# Designing a minibinder for a UTRA domain

The target is a UTRA domain-containing protein from Bacillales.

Target sequence: MRLLKLLQIYEVDGITPKHRSERFDFDEIQGQTFREMNPTEVGSPMILSGIHRYIPFKTTRVQAIDQDGLDFRVLTRNTIYHFEVYTDRKAT

Starting binder sequence: QFDYAKPYSPEVEKLAQKIFKKLYDRMEEEGIVSGDEDDTGSQEEVKLLVKIYYSILRVVEEVLQ

Computed backbone of the complex, before any changes:
Amino acid sequence: MRLLKLLQIYEVDGITPKHRSERFDFDEIQGQTFREMNPTEVGSPMILSGIHRYIPFKTTRVQAIDQDGLDFRVLTRNTIYHFEVYTDRKAT
Amino acid sequence: QFDYAKPYSPEVEKLAQKIFKKLYDRMEEEGIVSGDEDDTGSQEEVKLLVKIYYSILRVVEEVLQ
Repeated sequence: MRLLKLLQIYEVDGITPKHRSERFDFDEIQGQTFREMNPTEVGSPMILSGIHRYIPFKTTRVQAIDQDGLDFRVLTRNTIYHFEVYTDRKAT
Repeated sequence: QFDYAKPYSPEVEKLAQKIFKKLYDRMEEEGIVSGDEDDTGSQEEVKLLVKIYYSILRVVEEVLQ
């Protein structure tokens, strides 16, 4: 089972940490581990569910993906998400 | 209501993800879910999507047992 730990959230500049928008507190999801409800691919949103507590999270359509080893970076319309990928045969 | 920490086999997870993807795309085509809006989106919509996904997981697990 593939899991994504959300390490950091950035504005689209890839440098400025993003903490809050008008409707959502991004600090609620930072550091959390998620199950992907659909494959992460360009043209589709990420739709994620927290595995340790109920945290629903959906992005705008993915515009770009960059995976370098376990580092998984996803660009959406307004945000860059930096995940760490875990492959865990035990769902923890 | 759902056990979000419950482990599911990779087989169940892969099939559930495939079903959810097809369902999501259909729902979007029919206007049942929002398209490309802000990342924060509608929290009520995302909560519904999570419930749908876990319902799919349970059904797939039952069918494959």

All structures and binding effects described here are computed predictions, and none has been measured.

## 1. E37T

Glu37, in a binder loop, only grazes target Thr60 and Arg77. Is the E37T candidate a weaker or stronger partner than the starting design, our first reference?

Prediction: Apparently neither, so the reference stays. Thr37 hydrogen-bonds to target Arg77 through its backbone, while binder Glu45 loses its salt bridge to target Lys58. The glutamate side chain probably contributes little.

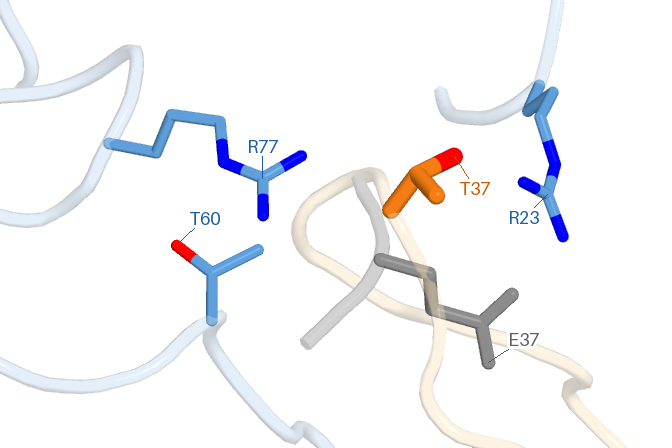
E37T, with the old side chain in gray, the new one in orange, and target Arg23, Thr60 and Arg77 in blue. Dashes in these pictures mark polar contacts in a single prediction; the text counts only contacts that most of the models share.

## 2. Y4P

Tyr4, in the binder's opening loop, rests against target Tyr54. Could Y4P boost affinity?

Prediction: No, binding likely stays level. Pro4 meets target Ile51 and makes a backbone hydrogen bond to target Arg35, but binder helix 2 loses some contacts. The gains and losses may cancel.

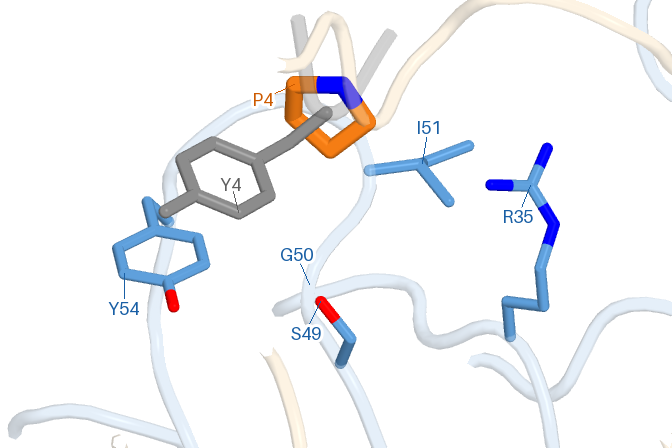
Y4P beside target Arg35, Ile51 and Tyr54.

## 3. E37I

This mutation puts a hydrophobic side chain in place of binder Glu37, at the fringe of target Thr60 and Arg77. How would E37I change engagement with the target?

Prediction: It leaves engagement about the same. Ile37 makes the same backbone bond to target Arg77 as threonine does, which suggests that side-chain identity matters little here.

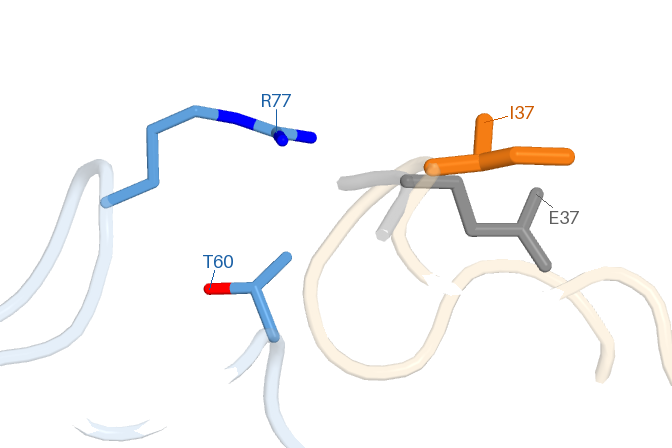
E37I near target Thr60 and Arg77.

## 4. D36N

Binder loop residue Asp36 lies against target Thr60 and Arg61, hydrogen-bonds to the Arg61 backbone and forms a salt bridge with Arg77. Is binding better after D36N removes its charge, or not?

Prediction: Not better; essentially unchanged. Asn36 retains only a backbone bond to target Arg77. A new backbone bond from binder Ser34 to target Lys58 may offset the losses.

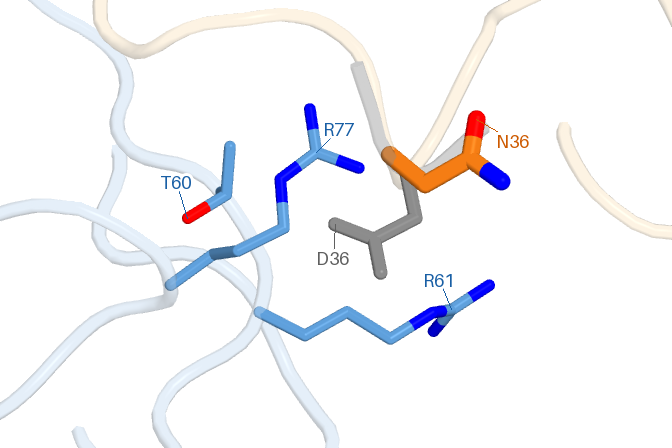
D36N with target Thr60, Arg61 and Arg77.

## 5. Q43R

Gln43, in binder helix 2, leans on target Phe24. Does Q43R make a weaker or stronger partner?

Prediction: Neither, it appears. Arg43 hardly reaches Phe24, and binder Asp39 loses its contacts with target Thr59 and Thr60. The contacts do not explain why these losses are tolerated.

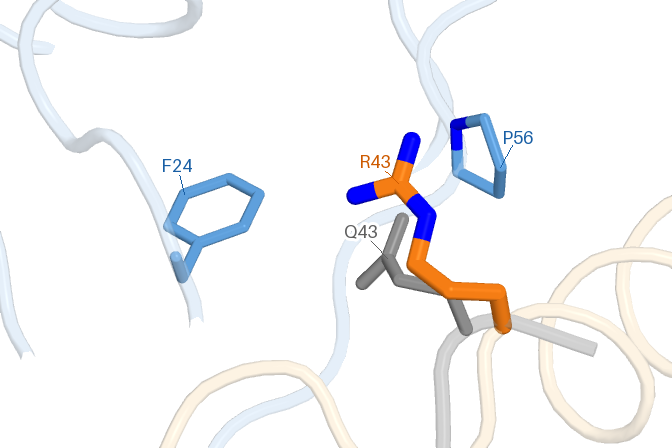
Q43R beside target Phe24 and Pro56.

## 6. Q43M

Methionine is a less polar alternative to binder Gln43 against the ring of target Phe24. Could Q43M improve binding?

Prediction: No, it probably stays level, and the starting design remains the reference. Met43 preserves the Phe24 contact. With glutamine, arginine and methionine faring alike, this contact seems to carry little weight.

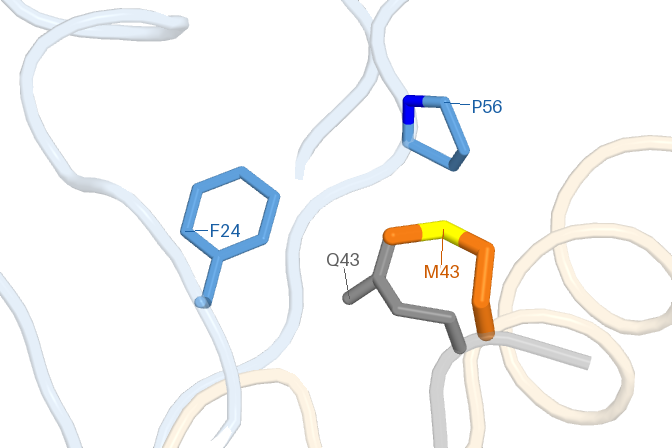
Q43M beside target Phe24 and Pro56.

## 7. V46L

Val46, in binder helix 2, sits against target Pro56, Phe57 and Lys58. How would V46L, which adds one carbon, alter engagement?

Prediction: It strengthens engagement greatly, and this candidate becomes the reference. Leu46 contacts target Pro56 and Lys58. Elsewhere, binder Lys21 gains contact with target Pro39, while binder Glu45 loses its salt bridge. Leucine's longer reach may fit this largely nonpolar patch of strand more snugly, though the contacts alone do not explain so large a gain.

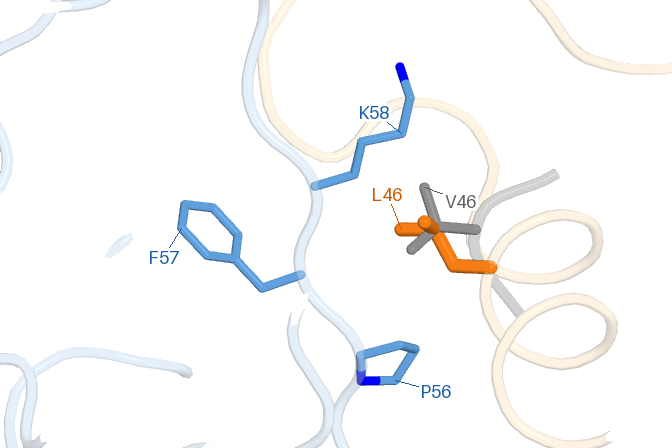
V46L against target Pro56, Phe57 and Lys58.

## 8. Y53F

Tyr53, further along binder helix 2, touches target Met37. Is binding better after Y53F removes its hydroxyl, or not?

Prediction: Better, yes, and Y53F joins V46L in the reference. Phe53 lies against both Met37 and Arg35 of the target, and binder Tyr8 also reaches Arg35. A plain aromatic ring plausibly suits methionine and the aliphatic stem of arginine, with no hydroxyl needing a partner.

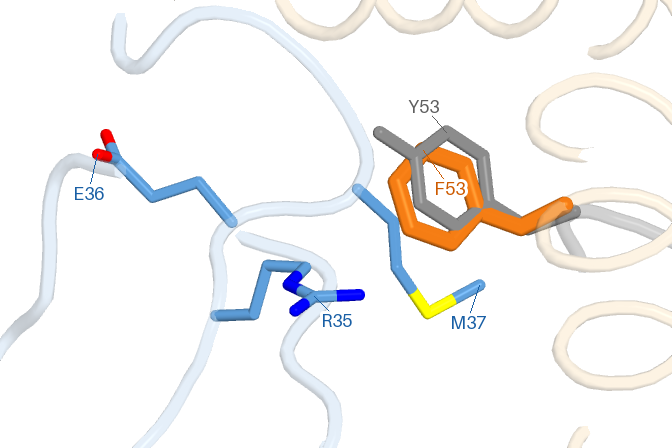
Y53F with target Arg35, Glu36 and Met37.

## 9. T40G

Binder loop residue Thr40 touches target Phe24 and Phe57, and its backbone hydrogen-bonds to that of target Lys58. Is the T40G candidate a weaker or stronger partner?

Prediction: Stronger, it appears, so the reference now carries V46L, Y53F and T40G. Gly40 gives up the side-chain contacts but keeps the backbone bond. Binder Asp39 and Leu46 gain contact with target Phe26 and Phe57, respectively. Glycine's small size and backbone freedom may let the loop settle more comfortably.

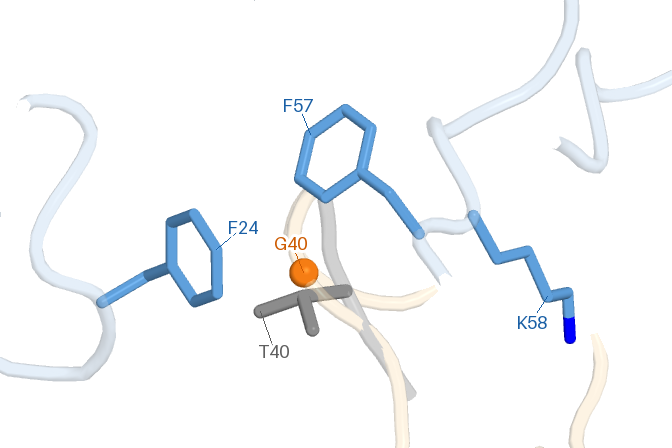
T40G near target Phe24, Phe57 and Lys58.

## 10. E28D

Glu28, in binder helix 1, forms a salt bridge with target Arg61. Could shortening it with E28D raise affinity?

Prediction: No, binding likely holds steady, and the reference is retained. Asp28 keeps the bridge, so either acid seems long enough. Binder Asp38 loses its bridges to target Arg23 and Arg77 at no evident cost.

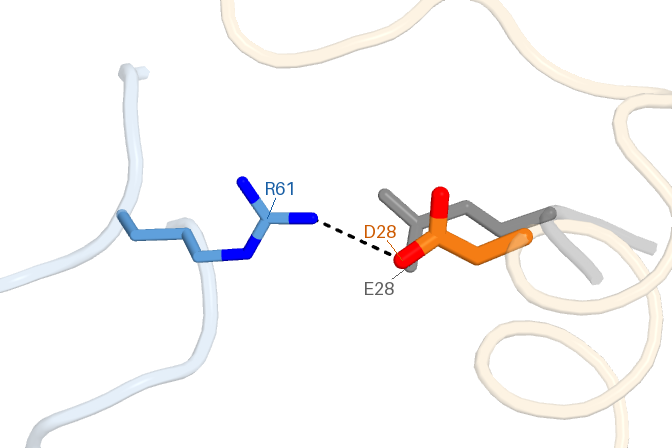
E28D with target Arg61.

## 11. L46F

In the reference, binder Leu46 nestles against target Pro56 and Phe57. How would the bulkier L46F affect engagement?

Prediction: It weakens engagement sharply. Phe46 touches target Ile47 and Lys58 as well, but binder Tyr8 loses contact with target Arg35, and binder Gln17 and Lys21 switch partners. The ring may be too large, nudging helix 1 out of its preferred position.

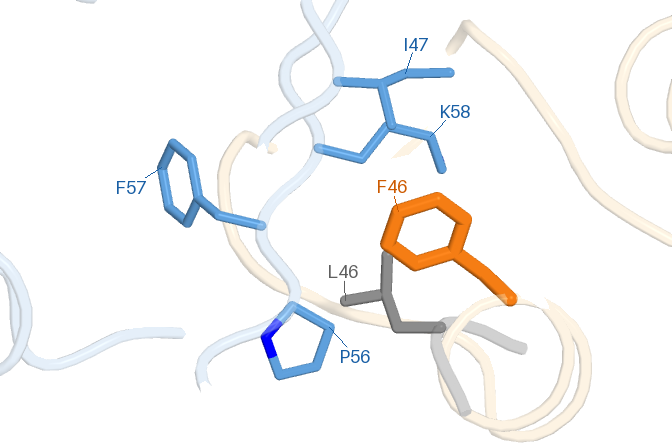
L46F against target Ile47, Pro56, Phe57 and Lys58.

## 12. K6W

Lys6, in the binder's opening loop, hydrogen-bonds through its backbone to target Arg35. Is binding better after K6W, or not?

Prediction: It is far worse. Trp6 rests on Arg35 without the hydrogen bond, and binder Tyr4 loses its own bond to Arg35 along with its packing against target Ile51 and Arg53. The bulky indole probably displaces the loop, so even a backbone contact can depend on the side chain.

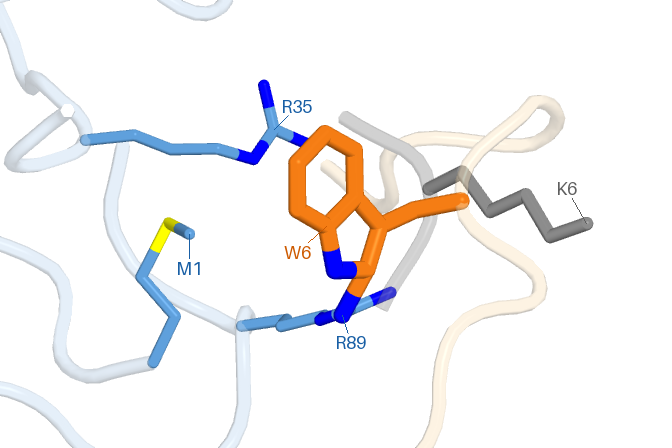
K6W near target Met1, Arg35 and Arg89.

## 13. D39F

Binder loop residue Asp39 hydrogen-bonds to target Thr60, Thr76, Thr79 and Tyr81, and touches Phe26 and Thr59. Does D39F give a weaker or stronger partner?

Prediction: Weaker, it appears. Phe39 loses the whole network and merely brushes target Phe24, Phe57 and Lys58. A site lined with hydroxyls likely favors a compact carboxylate, whose hydrogen bonds a phenyl ring cannot replace.

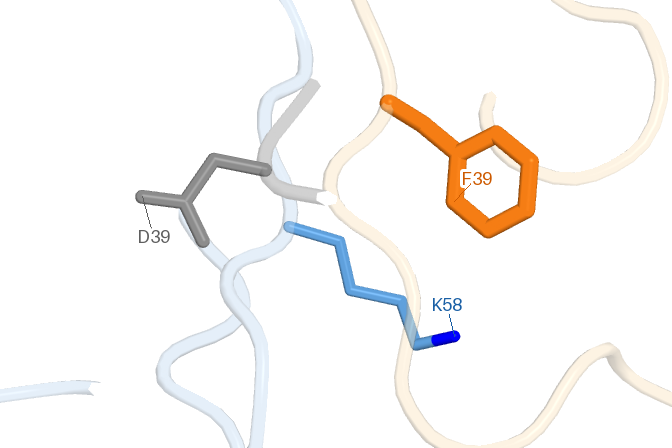
D39F near target Lys58, with the old binder overlaid on the new pose.

## 14. D38K

Next door in the binder loop, Asp38 forms salt bridges with target Arg23 and Arg77. Could reversing its charge with D38K boost binding?

Prediction: No, binding likely stays about level. Lys38 loses both bridges and only skims the target. Salt bridges near water often yield little net benefit, which may be why these appear dispensable.

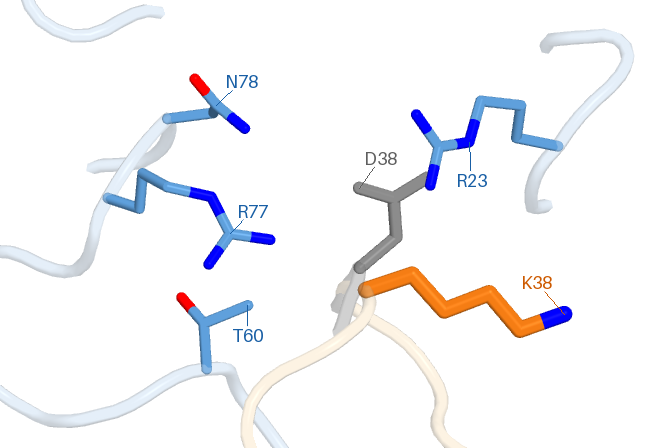
D38K among target Arg23, Thr60, Arg77 and Asn78.

## 15. Q17A

Gln17, in binder helix 1, hydrogen-bonds to the backbone of target Glu36 and lies along Met37, Asn38 and Pro39. What would Q17A do to engagement?

Prediction: It weakens engagement. Ala17 retains only the Pro39 contact. Glutamine probably suits this stretch because it combines the length to lie along it with an amide that bonds to the backbone.

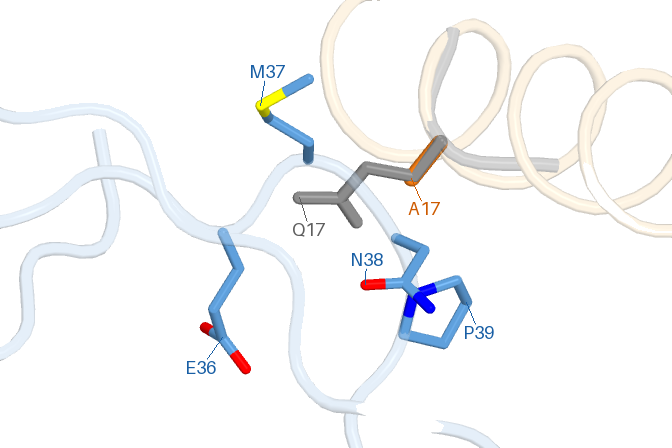
Q17A beside target Glu36, Met37, Asn38 and Pro39.

## 16. G40I

Binder Gly40 meets the target only through its backbone bond with Lys58. Is binding better after G40I, or not?

Prediction: No, it is worse. Ile40 reaches target Phe24, Phe26, Ile29 and Phe57, but binder Ser34 loses its bond to target Lys58, and binder Asp38 its packing against target Arg23. Both threonine and isoleucine trail glycine, suggesting that a branched side chain costs this loop more than the packing repays.

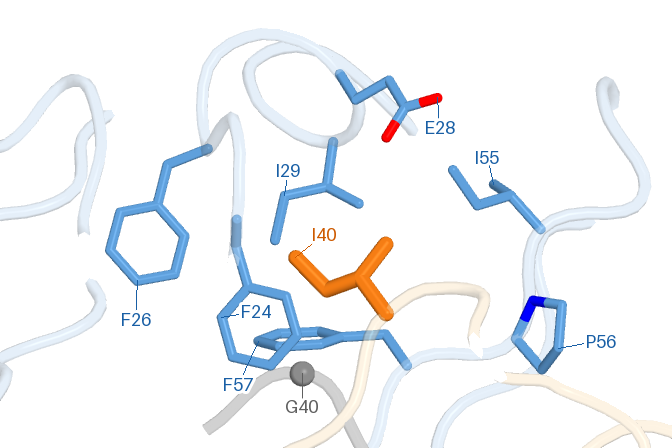
G40I among target Phe24, Phe26, Ile29 and Phe57.

## 17. F20L

Phe20, in binder helix 1, spans target Met37, Asn38 and Ile47. Is the F20L candidate a weaker or stronger partner?

Prediction: Much weaker, it appears. Leu20 reaches only Met37, and binder Gln17 also loses contact with target Asn38. Hydrophobicity alone seems insufficient, and the patch probably needs the breadth of the ring.

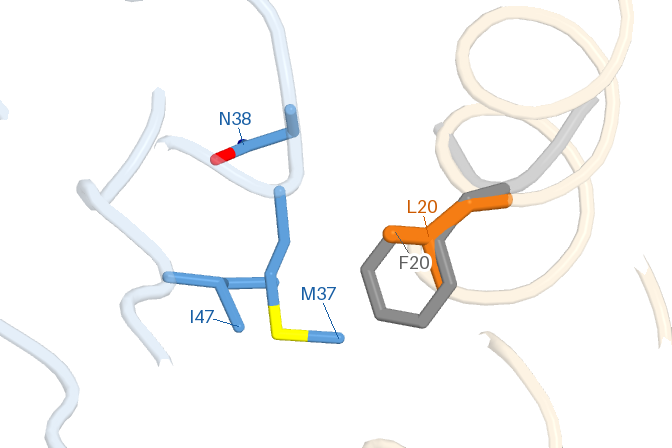
F20L against target Met37, Asn38 and Ile47.

## 18. L46V

Binder Leu46 contacts target Pro56 and Phe57. Could L46V, restoring the original valine alongside Y53F and T40G, increase affinity?

Prediction: No, it likely reduces binding greatly, so leucine stays. Val46 still touches both residues and adds target Lys58, but binder Tyr4, Gln17 and Tyr24 lose contacts. With valine and phenylalanine both far behind leucine, size and shape here may govern how the whole binder seats.

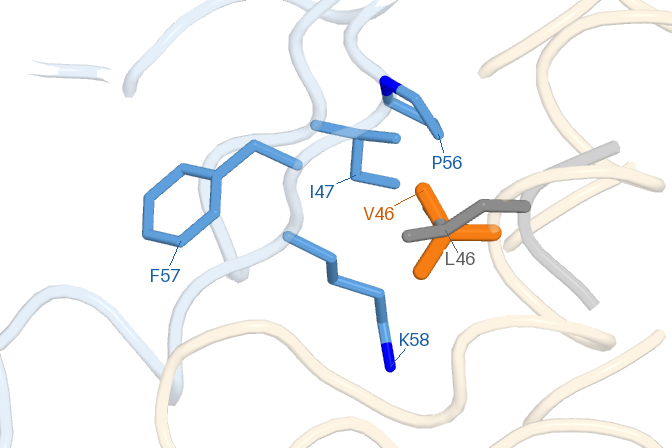
L46V against target Ile47, Pro56, Phe57 and Lys58.

## The resulting design

The best design carries V46L, Y53F and T40G. It is predicted to bind far better than the starting design, and its interface is modelled with confidence.

Final binder sequence: QFDYAKPYSPEVEKLAQKIFKKLYDRMEEEGIVSGDEDDGGSQEELKLLVKIFYSILRVVEEVLQ

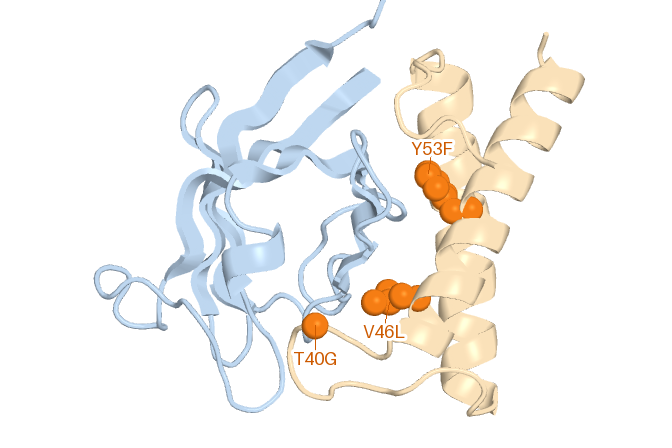
The final complex, with the target in pale blue, the binder in pale orange, and the V46L, Y53F and T40G sites as orange spheres.

## What this target wants

The predictions favor closely fitted hydrophobic side chains on the binder's helices: leucine at 46 against target Pro56 and Phe57, phenylalanine at 20 across target Met37, Asn38 and Ile47, and phenylalanine at 53 against target Arg35 and Met37.

They also favor polar anchors, with binder Gln17 bonding to the target backbone and binder Asp39 among the target's threonine and tyrosine hydroxyls. Glycine is preferred at binder position 40, as is an opening loop that keeps its backbone bonds to target Arg35. Binder positions 4, 28, 36, 37, 38 and 43 tolerate the single mutations tried, without a predicted gain.

The predictions argue against valine or phenylalanine at binder position 46, trimming the side chains at 17 or 20, placing bulky rings at 6 or 39, and branching at 40. On this surface, a side chain that touches more of the target can still lower predicted binding, apparently by unsettling the contacts around it.